Designing a nanobody against a DUF2963 domain-containing protein

The target was a DUF2963 domain-containing protein from Candidatus Phytoplasma solani, possibly just one domain of it: MVRPLKTINNQRRIKKMQKAKEYQTINYQSDGKTINFIEEFDPSTDKPVKTTFYQSDGTTVDYISEFDPSTRKIVKVTNFQQDGTTVDSISDFDPSTGKKVKTINYRSDGTIIDIFNF

The starting binder was this nanobody, numbered sequentially along its chain: QVQLQESGGGLVQPGGSLRLSCAASGRTGGYNSSGWFRQAPGKGREFVASIRRSGGGTDYTDSVKGRFTISRDNAKNTMYLQMNNLKPEDTATYYCARWAMYGGIVEEDDVDHWGQGTQVTVSS

Here is the predicted structure of the unmutated complex.
Amino acid sequence: MVRPLKTINNQRRIKKMQKAKEYQTINYQSDGKTINFIEEFDPSTDKPVKTTFYQSDGTTVDYISEFDPSTRKIVKVTNFQQDGTTVDSISDFDPSTGKKVKTINYRSDGTIIDIFNF
Amino acid sequence: QVQLQESGGGLVQPGGSLRLSCAASGRTGGYNSSGWFRQAPGKGREFVASIRRSGGGTDYTDSVKGRFTISRDNAKNTMYLQMNNLKPEDTATYYCARWAMYGGIVEEDDVDHWGQGTQVTVSS
Repeated sequence: MVRPLKTINNQRRIKKMQKAKEYQTINYQSDGKTINFIEEFDPSTDKPVKTTFYQSDGTTVDYISEFDPSTRKIVKVTNFQQDGTTVDSISDFDPSTGKKVKTINYRSDGTIIDIFNF
Repeated sequence: QVQLQESGGGLVQPGGSLRLSCAASGRTGGYNSSGWFRQAPGKGREFVASIRRSGGGTDYTDSVKGRFTISRDNAKNTMYLQMNNLKPEDTATYYCARWAMYGGIVEEDDVDHWGQGTQVTVSS
């Protein structure tokens, strides 16, 4: 089965097909050069699994969204602090509805600030 | 708990400008996006504009593109909406909002936190 090509305001691309046979699509900021976000697809199912959003510099991670491949609903969001590596918060979502269920907020040292249940 | 407080609304003639501010106090986790919704009398709240916490990605509803500009000042924990060339159809209560991201246009039900609202009235 040939992997489908997905285009969203960008040229069709297959960035990395040999090792993991993953599809990626890159969305750019208005300058057409700086990365806004990258979508990754599961090549065995052709469903979205992960979107990485970048800060305005186009290189530092802002947050990552993960998706349930069967429902296509968001299931997890990891927000990072300004450094792009230290976790600021993690939110979990109901895979059947896509609604937020829980958020854990962290200090820079990894200890929990608070927990919100929805 | 986060509290969101809008300011800068008022009465303005068609073609005029206003700048709305949304000051945030306290802390909520799980947000990476913020923006503005508006509600005209007898209607639901509709999306106007969004900006990511990092300041990079912005989005706008079609009717305000080219006239409204959303921005942030991270040092002041404040978000702004510059509204130029205002029209009578822009008359509404404007709410600031925060949410966890979904790509693209966000709906009212996806919002985690709302401000109190500020009135913008555009009339001759």

None of these binders was made or tested, and every structure and binding effect described here is a computed prediction.

Trial 1. T28Q/N32T altered CDR1 of the starting design, the first parent. The binder's Thr28 had no stable contact, while its Asn32 lay against the target's Tyr63 and Asn79 and hydrogen-bonded to the latter. The changes yielded a binder predicted to grip the target far less firmly than the parent, and they were dropped. No reliable binding pose emerged. Threonine is shorter than asparagine and lacks its amide, so it may have missed the target's Asn79, although Gln28 could also have contributed.

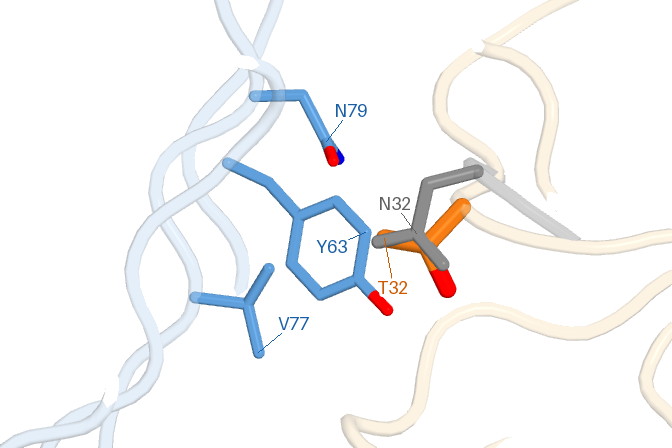
N32T, laid onto the parent's pose near the target's Tyr63, Val77 and Asn79, with the old side chain gray, the new one orange and target residues blue. The close-ups each come from a single predicted structure, whose polar contacts are dashed; the discussion ignores those that don't recur across predictions.

Trial 2. G29Q/Y102K changed Gly29 in CDR1, which grazed the target's Asn105, and Tyr102 in CDR3, which rested on the target's Ile74. Predicted binding went up, and this variant became the parent. The binder's Gln29 packed against the target's Asp88 and Asn105 and hydrogen-bonded to both the side chain and backbone of Asp88. Its Lys102 only brushed the target's Ser65, Phe67 and Ile74, and its Asp110 lost a salt bridge to the target's Lys99. The new hydrogen bonds may have outweighed these losses, but neither change was tried alone.

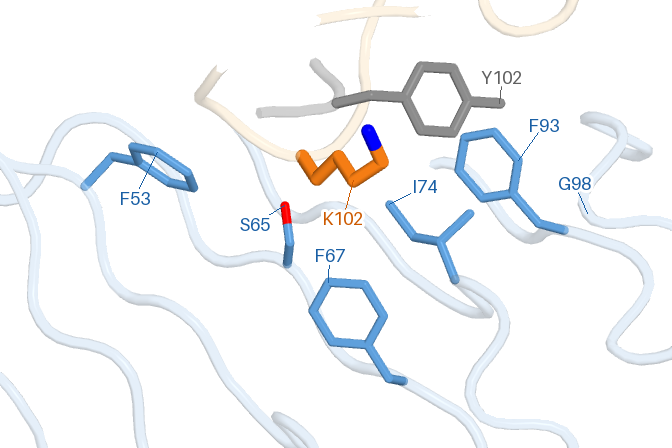
Y102K, with the target's Phe53, Ser65, Phe67, Ile74, Phe93 and Gly98.

Trial 3. G57R/A100L replaced Gly57 in CDR2, which had no lasting contact, and Ala100 in CDR3, which just reached the target's Val77, Phe93 and Lys100. With these changes the binder was expected to bind better, and both were carried forward. Arg57 lay along the target's loop residues Gln29, Gln55 and Ser56, hydrogen-bonding to its Asn36 and the backbone of its Tyr54. Leu100 packed on the target's strand residues Val77 and Phe93. Elsewhere, the binder's Lys102 gained a backbone hydrogen bond to the target's Ser65, and its Ser54 lost a hydrogen bond to the target's Asp62. Either change could have helped, since arginine brought long-reaching hydrogen-bond donors to a polar patch and leucine covered a hydrophobic one.

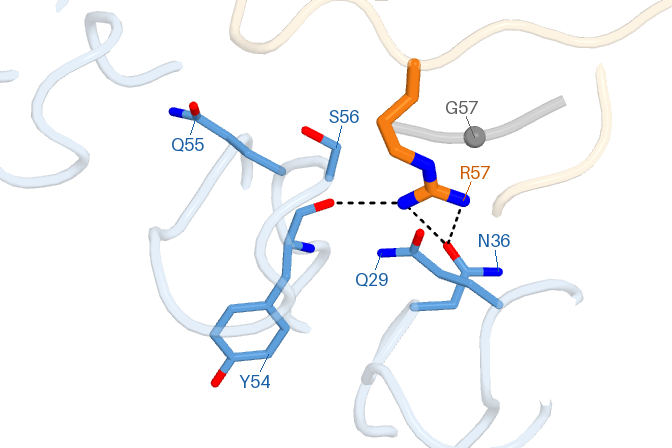
G57R, with the target's Gln29, Asn36, Tyr54, Gln55 and Ser56.

Trial 4. R27L/Y31N returned to CDR1. In the parent, Arg27 formed a salt bridge with the target's Asp114 and leaned on its Phe116, while Tyr31 made a backbone hydrogen bond to the target's Asn79. The resulting binder had a weaker predicted grip, so the parent stayed. Leu27 still met the target's Phe116 but had no charge for the salt bridge, and Asn31 only skimmed the target's Lys100. The binder's Gln29 and Gly30 gained backbone hydrogen bonds to the target's Lys100 and Asn79, respectively, which apparently did not compensate for the lost bonds.

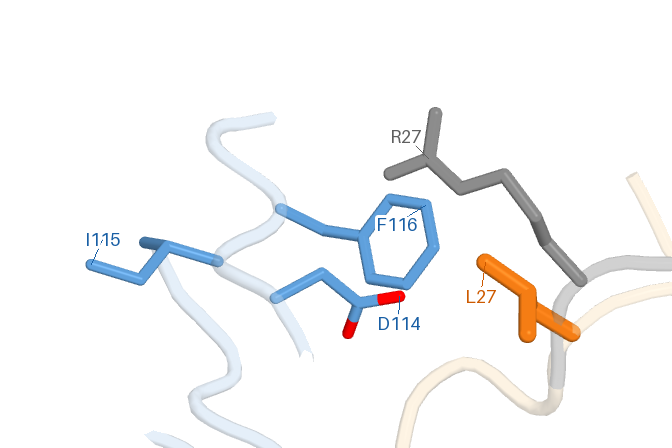
R27L, with the target's Asp114, Ile115 and Phe116.

Trial 5. R52K/D112A changed two charged binder residues. Arg52 in CDR2 paired with the target's Asp62 and packed on its Tyr63, and Asp112 in CDR3 paired with the target's Lys100. Computed binding went sharply down, and the variant was discarded. It had no dependable pose to inspect. Alanine cannot form a salt bridge, and lysine keeps arginine's charge without the flat group that lies well against aromatic rings, so both changes were plausible causes.

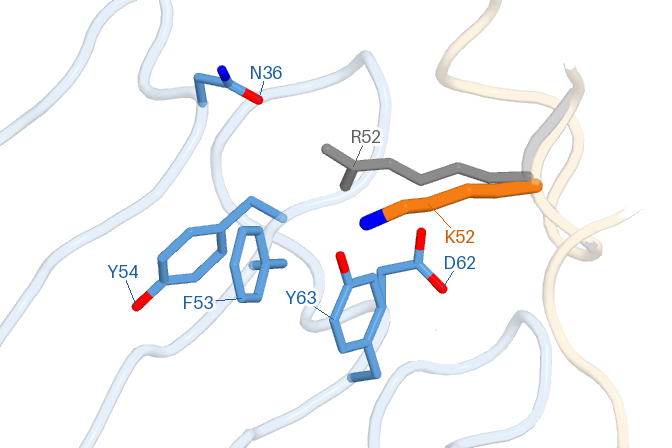
R52K, laid onto the parent's pose near the target's Asn36, Phe53, Tyr54, Asp62 and Tyr63.

Trial 6. N32Y/R57L replaced the binder's Asn32, which touched and hydrogen-bonded to the target's Asn79, and its Arg57, which lay along the target's loops and bonded to Asn36 and Tyr54. This binder was predicted to bind much worse, and the parent was retained. The variant settled into no convincing pose. Tyrosine may have been too large for the amide's place, and leucine could supply none of arginine's side-chain hydrogen bonds.

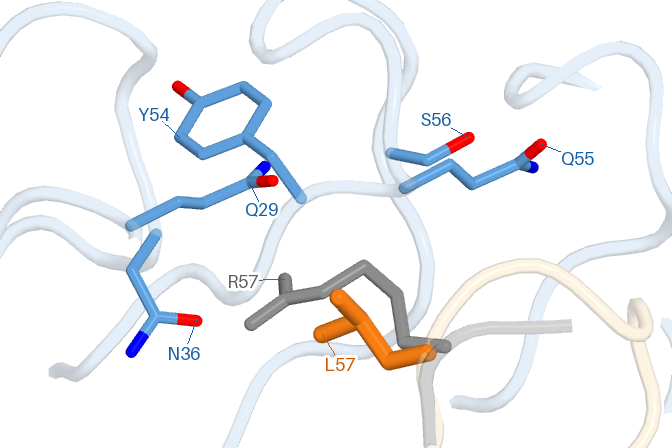
R57L, laid onto the parent's pose near the target's Gln29, Asn36, Tyr54, Gln55 and Ser56.

Trial 7. G55Y/M101K changed Gly55 in CDR2, which lightly touched the target's Gln55 and Ser56, and Met101 in CDR3, which packed on the target's Tyr63. The pair gave a binder with a far weaker modelled grip, and it was set aside. Its placement on the target was uncertain. A ring in place of glycine might have crowded the target's loop or strained CDR2, while lysine put a charge where a nonpolar chain had covered an aromatic ring.

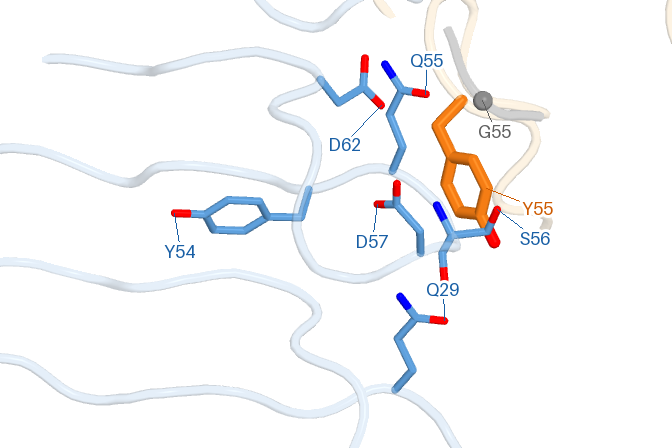
G55Y, laid onto the parent's pose near the target's Gln29, Tyr54, Gln55, Ser56, Asp57 and Asp62.

Trial 8. R52Y/R57G replaced two CDR2 arginines. Arg52 contacted the target's Asp62 and Tyr63, and Arg57 bonded to the target's Asn36 and Tyr54. Predicted binding was down, and the parent stood. The pose shifted, with Tyr52 packing on and hydrogen-bonding to the target's Tyr63 and Gly57 making no stable contact. The binder's Arg27 now packed on the target's Asn105, its Arg53 bonded to the backbone of the target's Phe80, and its Ser54 bonded to the target's Asp62. These gains seemed insufficient to replace the salt bridge and hydrogen bonds of the arginines.

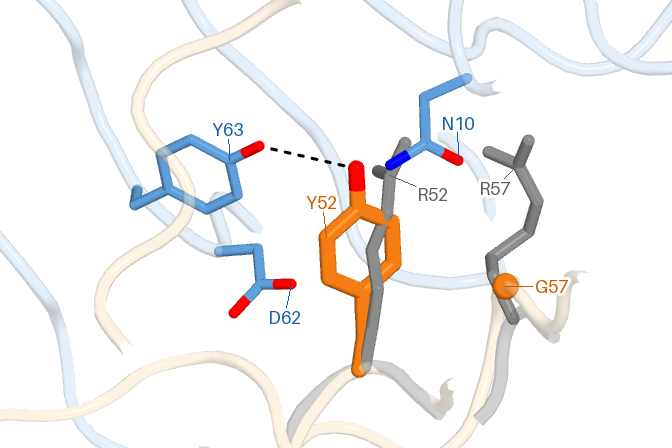
R52Y/R57G, with the parent laid onto the new pose and the target's Asn10, Asp62 and Tyr63 drawn.

Trial 9. Q29G/G103N restored the original glycine in CDR1 and enlarged a residue in CDR3. By now the binder's Gln29 only grazed the target's Asn105, and its Gly103 only grazed the target's Phe53. The variant was expected to bind better, and it became the parent. Gly29 made backbone hydrogen bonds to the target's Lys100 and Thr103. Asn103 brushed the target's Phe53 and Tyr63, and the neighboring Gly104 gained a backbone hydrogen bond to that tyrosine. Glycine may have let CDR1 approach more closely once glutamine's earlier bonds were gone, though Asn103 may also have helped by reshaping CDR3.

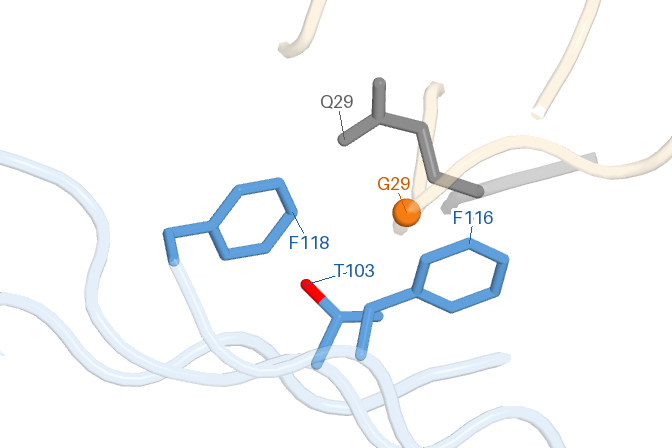
Q29G, with the parent laid onto the new pose and the target's Thr103, Phe116 and Phe118 drawn.

Trial 10. G29K/R52K changed the binder's Gly29, whose backbone bonded to the target's Lys100 and Thr103, and its Arg52, which engaged the target's Asp62 and Tyr63. The changes produced a binder predicted to hold less firmly, and neither was kept. Lys29 lost those bonds and merely brushed the target's Asn105, to which the binder's Thr28 also lost a backbone hydrogen bond. Lys52 kept the salt bridge but no longer packed on the target's Tyr63. Both losses may have mattered. Because Lys52 allowed a pose here, Ala112 probably contributed to the larger drop in trial 5, although the parents differed.

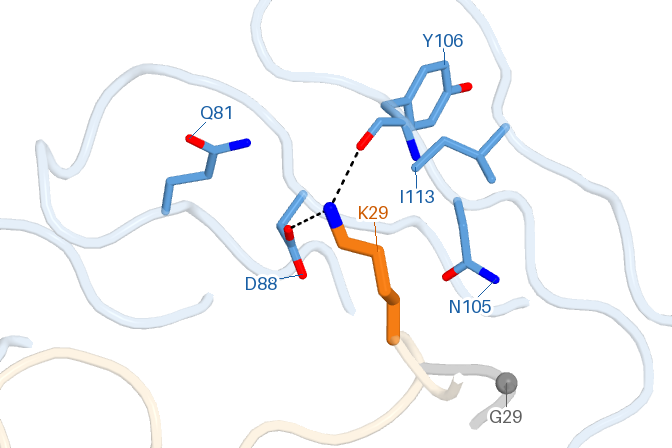
G29K, with the parent laid onto the new pose and the target's Gln81, Asp88, Asn105, Tyr106 and Ile113 drawn.

Trial 11. G29M/N103Y enlarged the binder's Gly29, still bonded through its backbone to the target's Lys100 and Thr103, and its Asn103, in light contact with the target's Phe53 and Tyr63. Computed binding fell steeply, leaving the parent in place. No trustworthy pose was found. Methionine may have disturbed the close approach of CDR1, or tyrosine may have crowded the target's aromatic rings. Position 29 had accepted glutamine earlier, so size alone was an incomplete explanation.

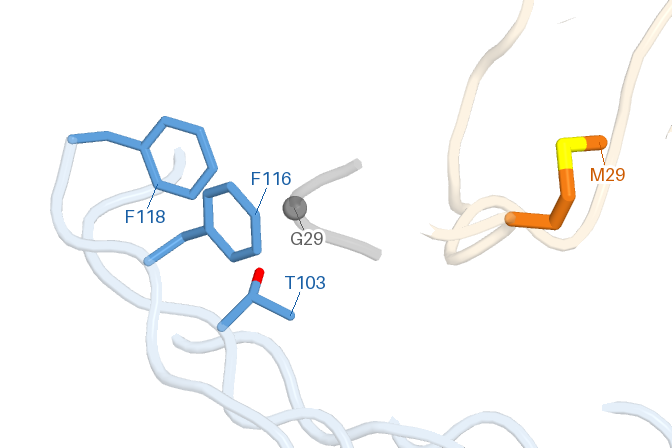
G29M, laid onto the parent's pose near the target's Thr103, Phe116 and Phe118.

Trial 12. N32Q/I105H lengthened the binder's Asn32, which packed on the target's Tyr63 and Asn79 and bonded to the latter, and replaced Ile105 in CDR3, which had no steady partner. This binder was predicted to bind far worse and was not carried forward. It lacked a well-defined pose. Glutamine retains the amide but holds it one carbon farther out, which suggested that exact reach mattered at position 32. An effect of His105 on CDR3 could not be excluded.

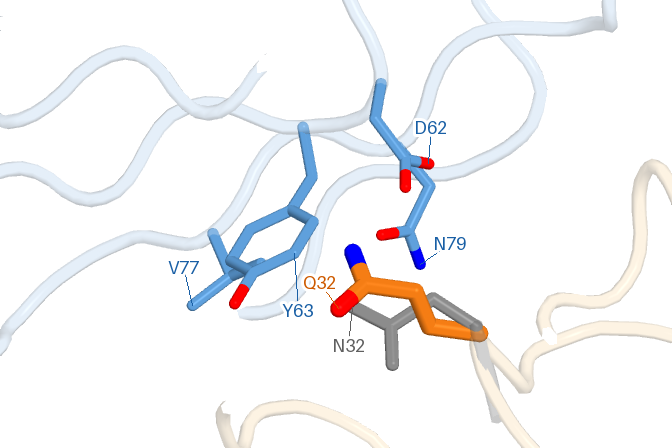
N32Q, laid onto the parent's pose near the target's Asp62, Tyr63, Val77 and Asn79.

Trial 13. S33A/W99M changed Ser33 in CDR1 and Trp99 in CDR3, neither of which had a stable contact with the target. The pair yielded a binder with a firmer predicted grip, and it became the parent. The new residues made no stable contact either. The binder's backbone hydrogen bond to the target's Asn105 passed from Thr28 to Gly30, and its Arg27 left the target's Phe116. These contacts did not explain the gain, which may have come indirectly from how the binder's loops were supported.

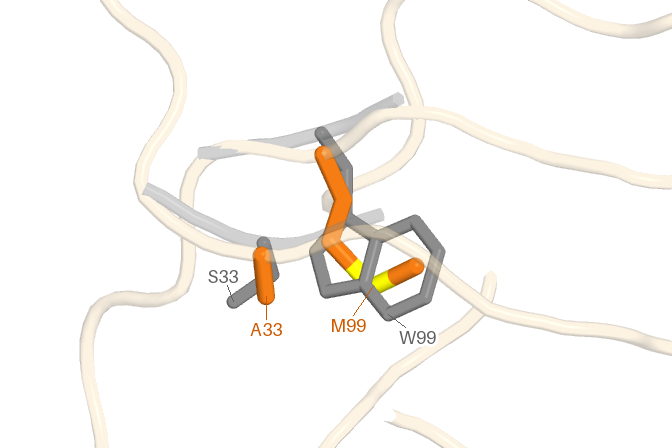
S33A/W99M, with no target residue close enough to be drawn.

Trial 14. N32Y/R52H replaced the binder's Asn32, still against the target's Tyr63 and Asn79, and its Arg52, which now bonded to the backbone of the target's Tyr54 as well as pairing with Asp62. Predicted binding was down by a wide margin, and the parent remained. No pose could be assigned with confidence. Tyrosine may again have been too bulky at position 32, and histidine, shorter than arginine and mostly uncharged, was unlikely to sustain the salt bridge.

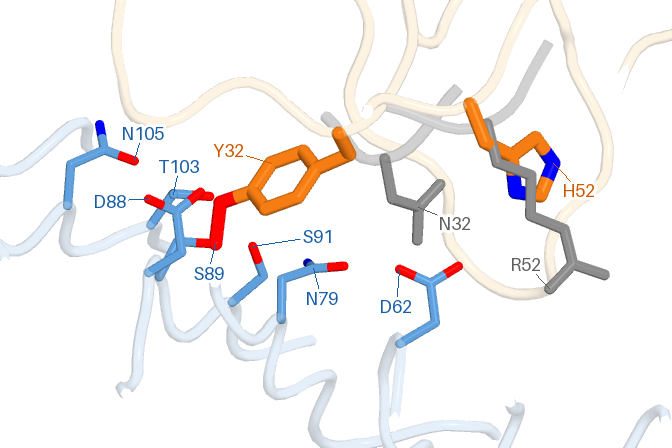
N32Y/R52H, with the target's Asp62, Asn79, Asp88, Ser89, Ser91, Thr103 and Asn105.

Trial 15. M99W/I105V restored tryptophan at one CDR3 position and shortened the side chain at another. Neither Met99 nor Ile105 had a lasting target contact. The variant was expected to bind worse, and it was dropped. The new residues also lacked steady contacts, but the binder's Gly30 lost its backbone hydrogen bond to the target's Asn105, while its Gly29 gained one to the target's Thr103. Together with trial 13, this hinted that Met99 favored a better CDR1 arrangement, although Val105 might have been responsible instead.

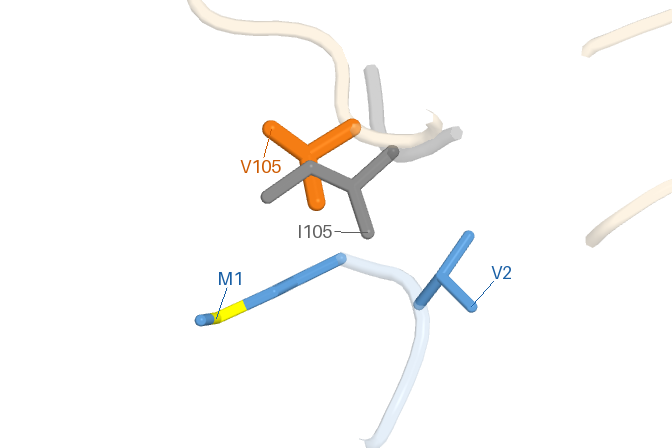
I105V, with the target's Met1 and Val2.

The best design came from trial 13 and carried S33A/G57R/W99M/A100L/Y102K/G103N, with position 29 back to glycine. It had a confidently modelled interface and was predicted to bind far better than the start.

Its sequence was: QVQLQESGGGLVQPGGSLRLSCAASGRTGGYNASGWFRQAPGKGREFVASIRRSGGRTDYTDSVKGRFTISRDNAKNTMYLQMNNLKPEDTATYYCARMLMKNGIVEEDDVDHWGQGTQVTVSS

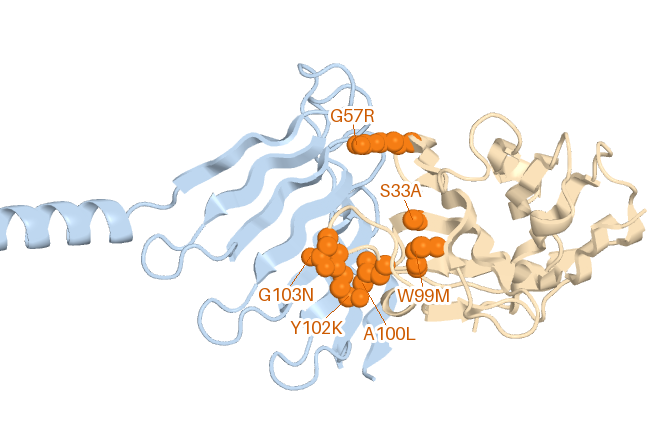
The whole final complex, with the target pale blue, the binder pale orange and side chains that differ from the start as orange spheres.

Since changes always came in pairs, preferences at single positions remain inferences. The predictions favor a small amide at binder position 32, against the target's Tyr63 and Asn79. In CDR2 they favor long, positive hydrogen-bond donors: Arg52 for the target's Asp62 and Tyr54 backbone, and Arg57 for its Asn36 and the same backbone. The binder's Arg53 and Ser54, never varied, met the target's Asp88 and Phe80 backbone, respectively.

In CDR3 the predictions favor nonpolar side chains, with Leu100 on the target's Val77 and Phe93 and Met101 on its Tyr63, along with an acidic Asp112 for the target's Lys100. The binder's Lys102 packed on the target's Ile74, Val77 and Phe93. Backbone hydrogen bonds from binder positions 30, 102 and 104 reached the target's Asn105, Ser65 and Tyr63, respectively, and Ala33 and Met99 may have helped from behind the interface.

The predictions argue against replacing the binder's Asn32 or Arg52, even with close chemical relatives, and against giving up Arg57 or Asp112. More tentatively, they disfavor leucine at binder position 27, a charge at 101, large rings at 55, 99 or 103, and long side chains at 29 once that glycine's backbone engages the target.